Engineer: The target is a type II toxin-antitoxin system HicA family toxin from a Deltaproteobacteria bacterium.

Target sequence: MKKEKRHEKIKNNPANVRFEEVIQWLKDWGFVLERVKGSHHILRHPETRAKLNIQKDKSGKAKPYQIRQALKVISKMEE

Starting minibinder: QEEQEKLEEAADNAIIDILDSFDEKGLEVGTMVEKLVGKRLFVTILTKDNLFIFIKDLKTGTMTVMAFPLPHQ

Structure prediction before any mutation:
């Protein structure tokens, strides 16, 4: 799936996104997995130094509030 | 430089510990904002019913927790 299509899909429905899709989305936008501790996956953007935490719940989905945080960060990168 | 990186790692660990405690208690996080100011980490978490404020001194490990009920809808 192309970067722009994935971004638009997640933006339109952030409450029901699989963890693996969120990780690929952040990689599309230049984030690199820095650290894993338990369920916590810390991603950092090497240029902006932005940092995000993504967790996978029991159903395989990412937590919606973490997706909303990522959307805010990525939206600032578009400006 | 090295001290700032240690503080950032300690802040990450503190945030993870806070979020794990919410998971253990079944408290769903609606919003979280965090800020590191010097050696102090401020974490604000909004759930359905409460506002939580965590203030952790990353050098001493001391933490203050305040909880406020949200206004009646």

Analyst: Every structure here is predicted, and every verdict on binding is computed from those structures, not measured.

Engineer: What does I16A do, in the binder's first helix?

Analyst: It is predicted to be neutral, so the starting design remains the incumbent. Ile16 rests against target Lys37 and His40; alanine keeps only His40, adding a backbone hydrogen bond to it. Target Arg35 trades its bond with binder Asn13 for salt bridges with Glu9 and Asp12, while binder Met32 leaves target Tyr65. Gains and losses may cancel.

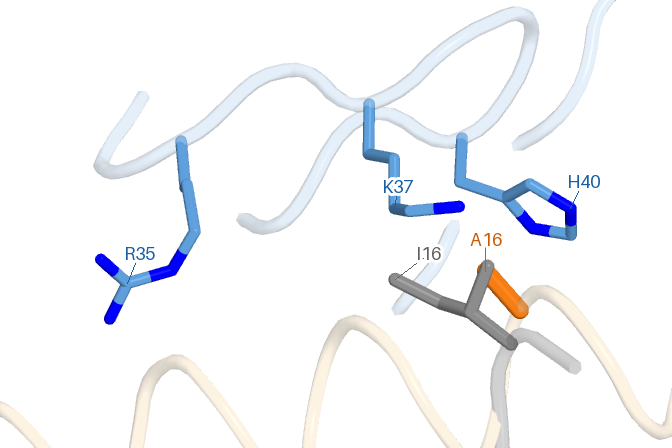
I16A beside target Arg35, Lys37 and His40, with the old side chain gray, the new one orange and target residues blue. Throughout, dashed lines are the polar contacts of just the one model drawn; the description keeps to bonds found in a majority of the models.

Engineer: And D12Q+V29Y?

Analyst: Computed binding drops sharply, and no reliable complex emerges. In the incumbent, binder Asp12 forms a salt bridge with target Lys51, and Val29, in a loop, lies against target Tyr65. Removing the charge or enlarging the valine could be responsible.

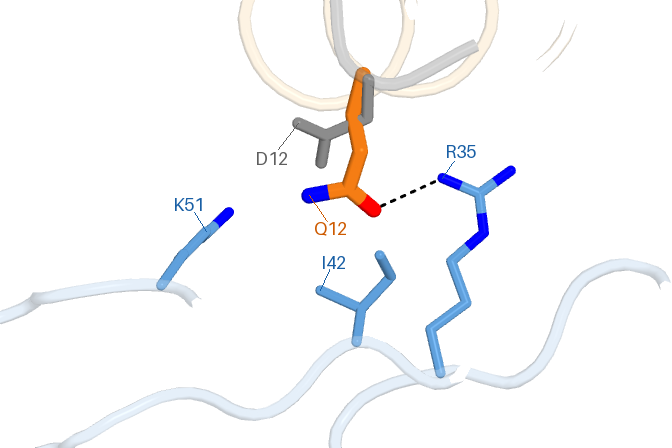
D12Q with target Arg35, Ile42 and Lys51.

Engineer: What about D20S, further along the helix?

Analyst: That is a poorer predicted binder. Both aspartate and serine hydrogen-bond to target His40, so the contacts don't explain it. Negative charge may help near this lysine- and arginine-rich surface.

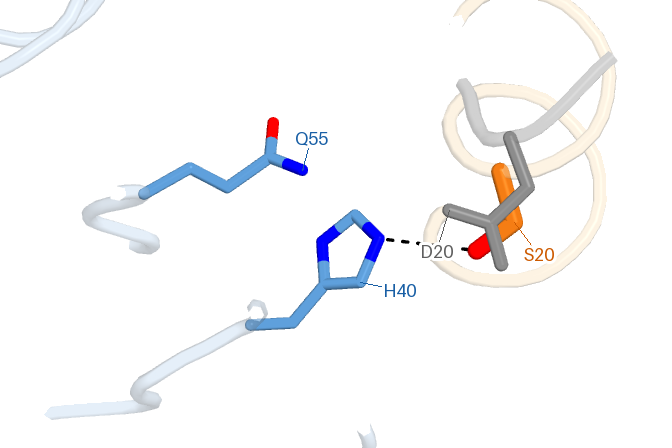
D20S with target His40 and Gln55.

Engineer: How does Q1N fare, at the binder's N-terminus?

Analyst: It is predicted to be beneficial, and this candidate becomes the incumbent. Neither glutamine nor the shorter asparagine makes lasting contact with the target, so the interface offers no explanation.

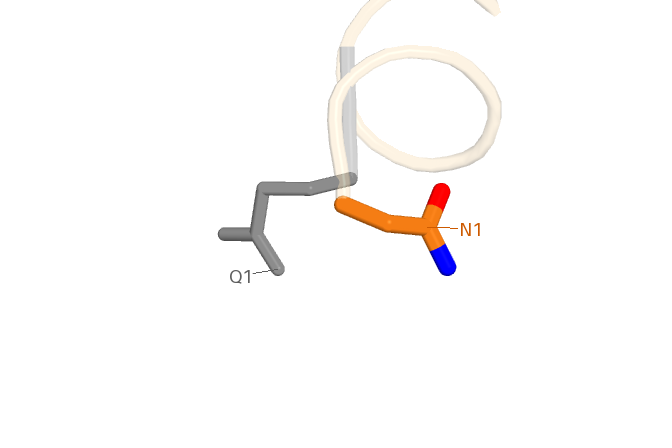
Q1N, with no target residue close enough to draw.

Engineer: What happens with E9R, in the first helix?

Analyst: It is predicted to be severely damaging, leaving no dependable binding arrangement. Binder Glu9 has no steady partner on the target, so no lost contact accounts for this. The charge reversal is simply unfavorable in this sequence.

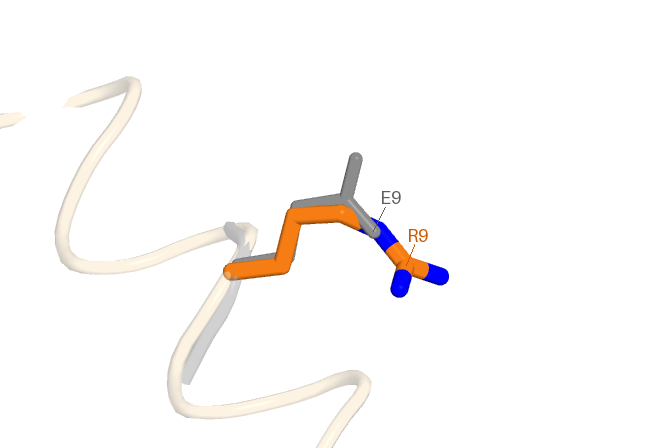
E9R laid onto the earlier design's pose, with no target residue close enough to draw.

Engineer: And I16M+L19R together?

Analyst: Computed binding falls a long way. Binder Met16 keeps isoleucine's partners and reaches target Ile42. Where Leu19 leans on target His40, arginine extends further, hydrogen-bonding to target Tyr65 but bringing its positive charge close to target Lys63. That repulsion may outweigh the added contacts, though methionine could share the blame.

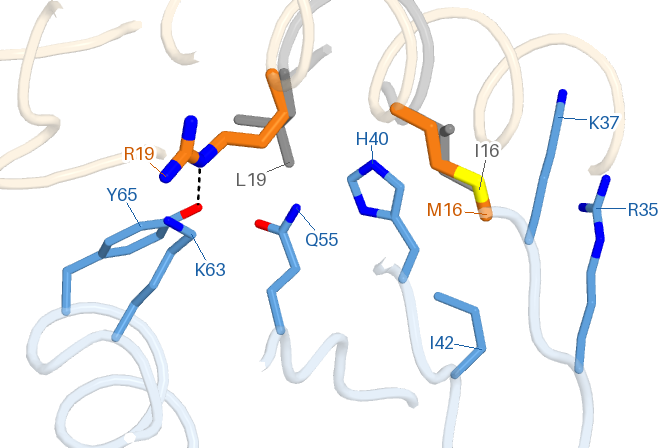
I16M+L19R with target Arg35, Lys37, His40, Ile42, Gln55, Lys63 and Tyr65.

Engineer: What does D17N+L19Y give?

Analyst: A much poorer predicted binder. Binder Asp17 only grazes target Lys37, and asparagine has no steady partner. Tyr19 abandons target His40 for Asn53 and Tyr65, and hydrogen-bonds to target Gln69. Despite new contacts elsewhere, binder Asn13 and Asp23 lose their hydrogen bonds to target Arg35 and Gln55. Position 19 may prefer leucine's modest size, but the lost charge at 17 could matter too.

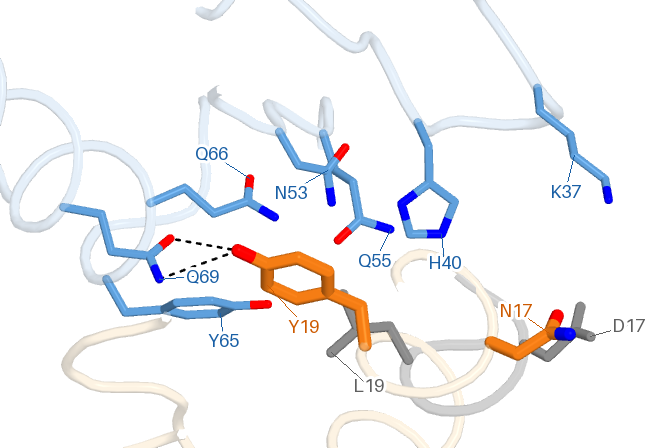
D17N+L19Y with target Lys37, His40, Asn53, Gln55, Tyr65, Gln66 and Gln69.

Engineer: How about V29A, in the loop?

Analyst: It is predicted to be strongly deleterious. Alanine hardly reaches target Tyr65, and the binder shifts. Binder Gly30 and Met32 lose their backbone hydrogen bonds to target Arg68 and Gln69, and Met32 comes off Tyr65. Valine's fit against the ring seems to hold the adjoining binder strand in place.

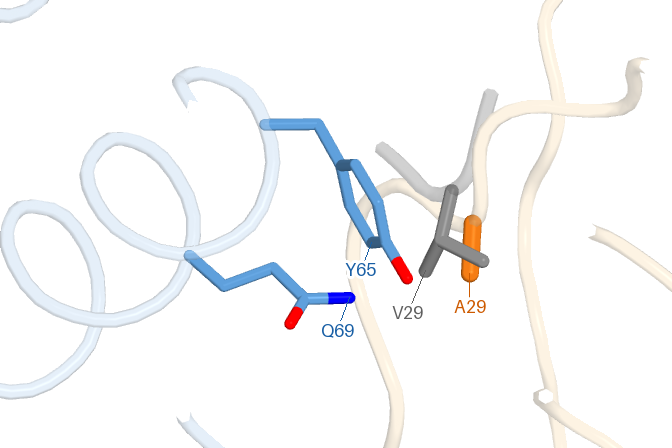
V29A with target Tyr65 and Gln69, the old binder laid onto the new pose.

Engineer: And D17E?

Analyst: It is predicted to be tolerated, with no real change, so the incumbent stays. Glutamate keeps the charge and gives up only a marginal contact with target Lys37.

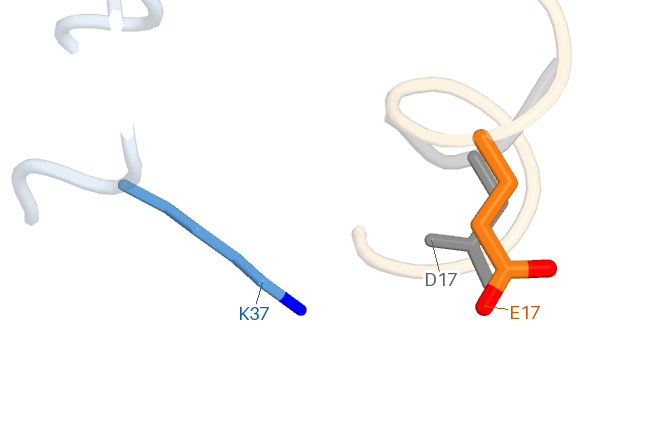
D17E with target Lys37.

Engineer: What comes of N13D+I16E?

Analyst: Computed binding goes down steeply, with no trustworthy complex to inspect. The edits replace binder Asn13, which hydrogen-bonds to target Arg35, and Ile16, which covers target Lys37 and His40. Charge may be unwelcome in isoleucine's place, but this pair cannot show which edit is responsible.

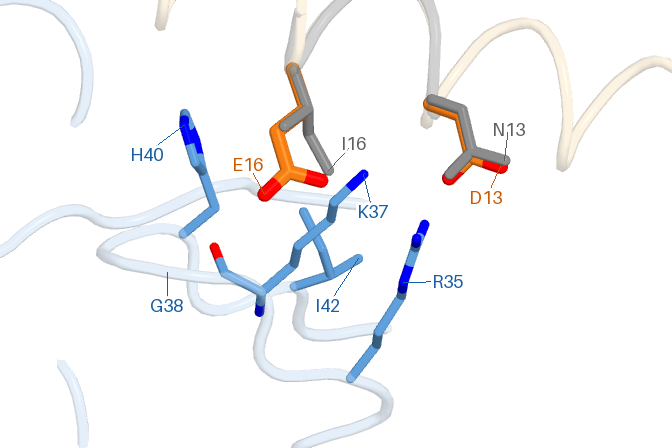
N13D+I16E laid onto the earlier design's pose, with target Arg35, Lys37, Gly38, His40 and Ile42.

Engineer: What about D23S, late in the first helix?

Analyst: This candidate is a far poorer predicted binder. Binder Asp23 makes a salt bridge with target Lys63 and a hydrogen bond with target Gln55. Serine keeps neither, and the binder moves, leaving it just brushing target Arg35. The carboxylate appears to anchor this end of the helix.

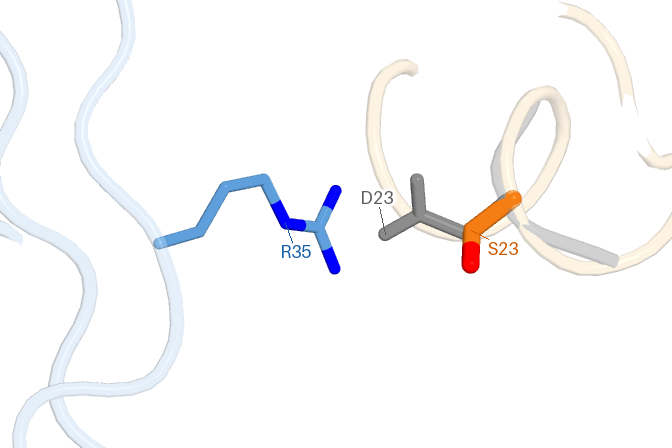
D23S with target Arg35, the old binder laid onto the new pose.

Engineer: How does D12K+N13I do?

Analyst: The pair is predicted to be highly damaging, and no convincing complex forms. Lysine puts a positive charge where binder Asp12 pairs with target Lys51, and isoleucine cannot make Asn13's side-chain hydrogen bond to target Arg35. Either could hurt.

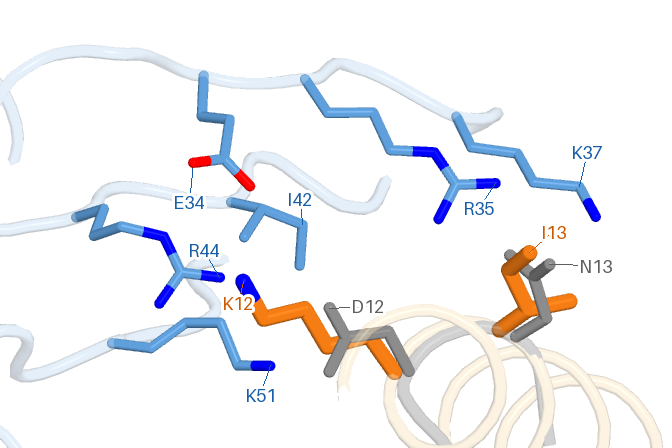
D12K+N13I laid onto the earlier design's pose, with target Glu34, Arg35, Lys37, Ile42, Arg44 and Lys51.

Engineer: And E8D+I16E?

Analyst: Computed binding is much lower. Binder Glu8 only skims target Arg49 and Lys51, and aspartate has no steady contact. Glu16 gains salt bridges to target Arg35 and Lys37 and stays against His40, but the binder shifts and its Asn13 loses Arg35. Both candidates with Glu16 fare badly, suggesting that salt bridges here are a poor exchange for nonpolar packing, though neither isolates the edit.

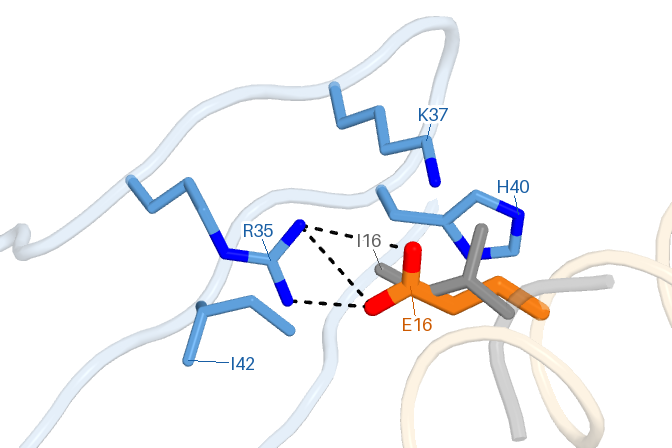
I16E with target Arg35, Lys37, His40 and Ile42.

Engineer: What does N13D+T31E do, spanning helix and strand?

Analyst: It is predicted to be advantageous, and both edits join Q1N in the incumbent. Where binder Asn13 hydrogen-bonds to target Arg35, aspartate forms salt bridges with Arg35 and Lys37. Binder Thr31 has no steady contact, and glutamate only brushes target Tyr65. The salt bridges are the likelier cause, although the edits come together. This also points toward I16E as the trouble in N13D+I16E.

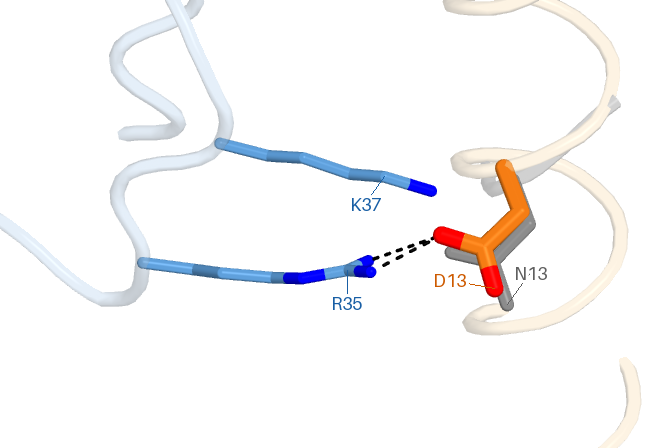
N13D with target Arg35 and Lys37.

Engineer: What about I16R+M32A?

Analyst: That is predicted to be very deleterious, with no credible placement of the binder. Arginine would bring positive charge to Ile16's place beside target Lys37, while alanine removes the Met32 side chain that lies on target Tyr65. Their effects can't be separated.

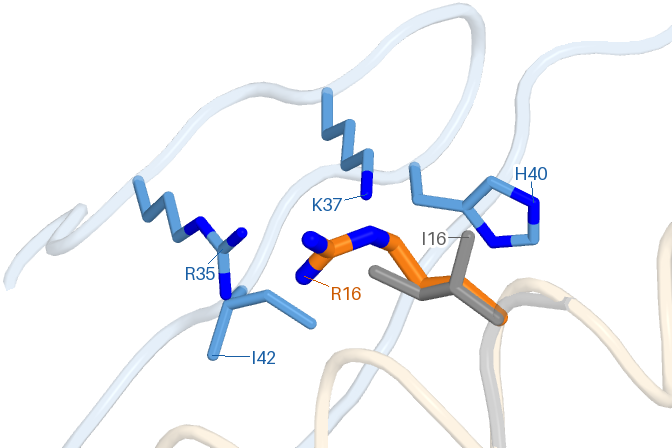
I16R laid onto the earlier design's pose, with target Arg35, Lys37, His40 and Ile42.

Engineer: And E9R+D12Q?

Analyst: It is a better predicted binder and becomes the incumbent. Binder Asp12 pairs with target Lys51 but sits near target Glu34, a like charge. Neutral glutamine instead hydrogen-bonds to target Arg35 and nestles against it and Ile42. Binder Glu9 scarcely meets Arg35, whereas Arg9 lies against it despite their shared charge. Both edits appeared in much poorer candidates, so context seems to matter. Binder Asp13, now present, may offset the added positive charge.

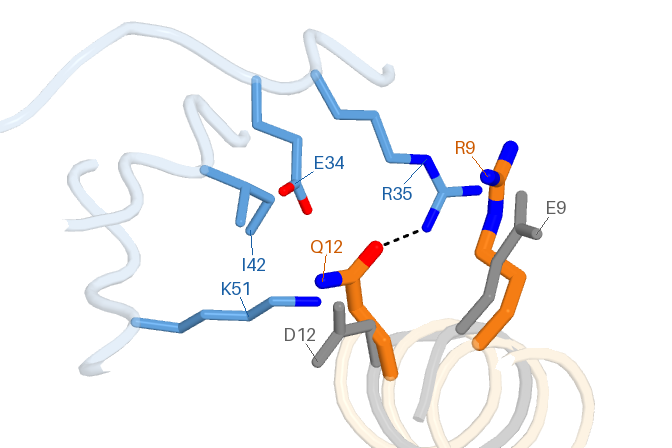
E9R+D12Q with target Glu34, Arg35, Ile42 and Lys51.

Engineer: How does Q12R fare?

Analyst: Computed binding plunges. Glutamine's hydrogen bond and packing disappear, the new arginine sits close to target Arg35, and the binder shifts. Repulsion is a reasonable inference, consistent with the earlier candidate carrying lysine here.

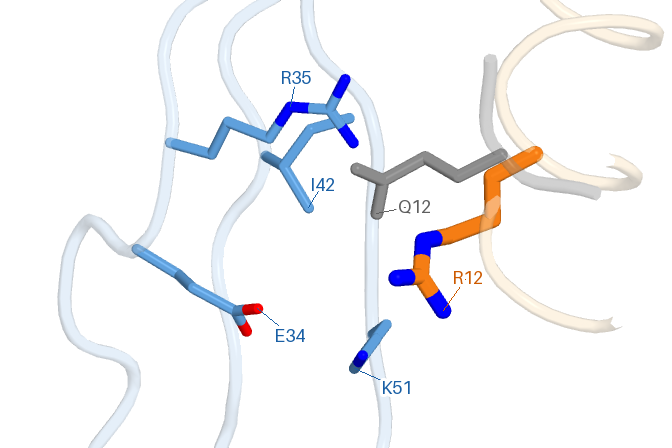
Q12R with target Glu34, Arg35, Ile42 and Lys51.

Engineer: And I16R+D20E?

Analyst: It is predicted to be badly damaging, and the complex is too uncertain to read. Arginine again replaces the isoleucine beside target Lys37, while the longer glutamate may disturb binder Asp20's hydrogen bond to target His40. Arg16 recurs in much poorer candidates, but never as the only edit.

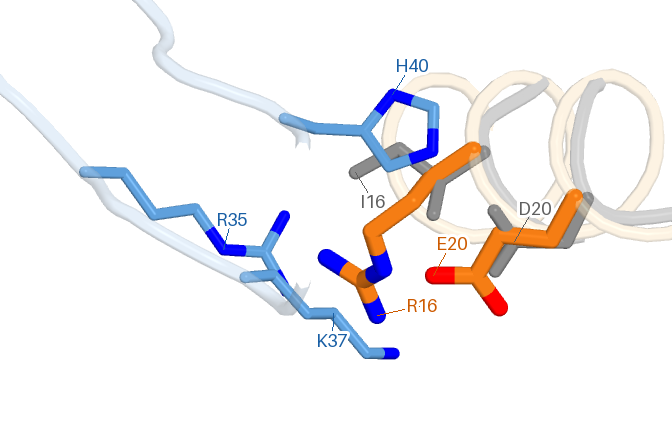
I16R+D20E laid onto the earlier design's pose, with target Arg35, Lys37 and His40.

Engineer: Which design comes out best overall?

Analyst: The one carrying Q1N+E9R+D12Q+N13D+T31E. It is a far better predicted binder than the start, with a confidently modelled interface.

Final sequence: NEEQEKLERAAQDAIIDILDSFDEKGLEVGEMVEKLVGKRLFVTILTKDNLFIFIKDLKTGTMTVMAFPLPHQ

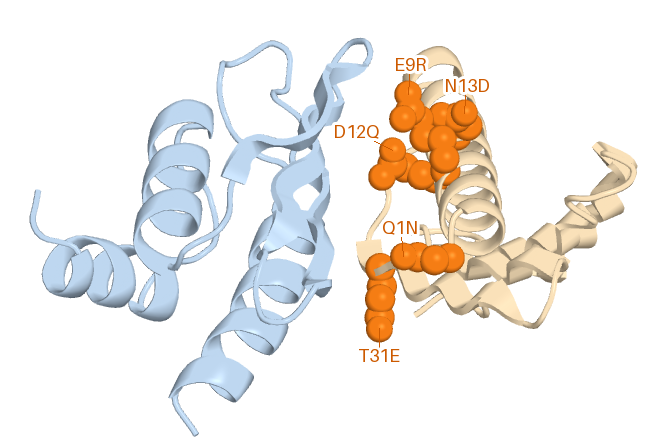
The final complex, with the target pale blue, the binder pale orange and side chains that differ from the start as orange spheres.

Engineer: So what does this target want from a binder?

Analyst: The predictions favor a helix with carefully placed acids: Asp13 for target Arg35 and Lys37, Asp20 for target His40, and Asp23 for target Gln55 and Lys63. Neutral, polar Gln12 fits against target Arg35 and Ile42, with binder Arg9 favored only in the company of the other edits.

Between the acids, they favor nonpolar side chains: Ile16 on target Lys37 and His40, although alanine is tolerated, and Leu19 on His40. Binder Val29 and Met32 cover target Tyr65, apparently supporting backbone hydrogen bonds from Gly30 and Met32 to target Arg68 and Gln69.

They argue against serine at binder positions 20 and 23, alanine at 29 and positive charge at 12. On evidence from paired edits only, also avoid either charge at 16 and larger residues at 19 or 29. Extra contacts alone do not ensure better predicted binding, especially when they bring like charges together or displace the binder.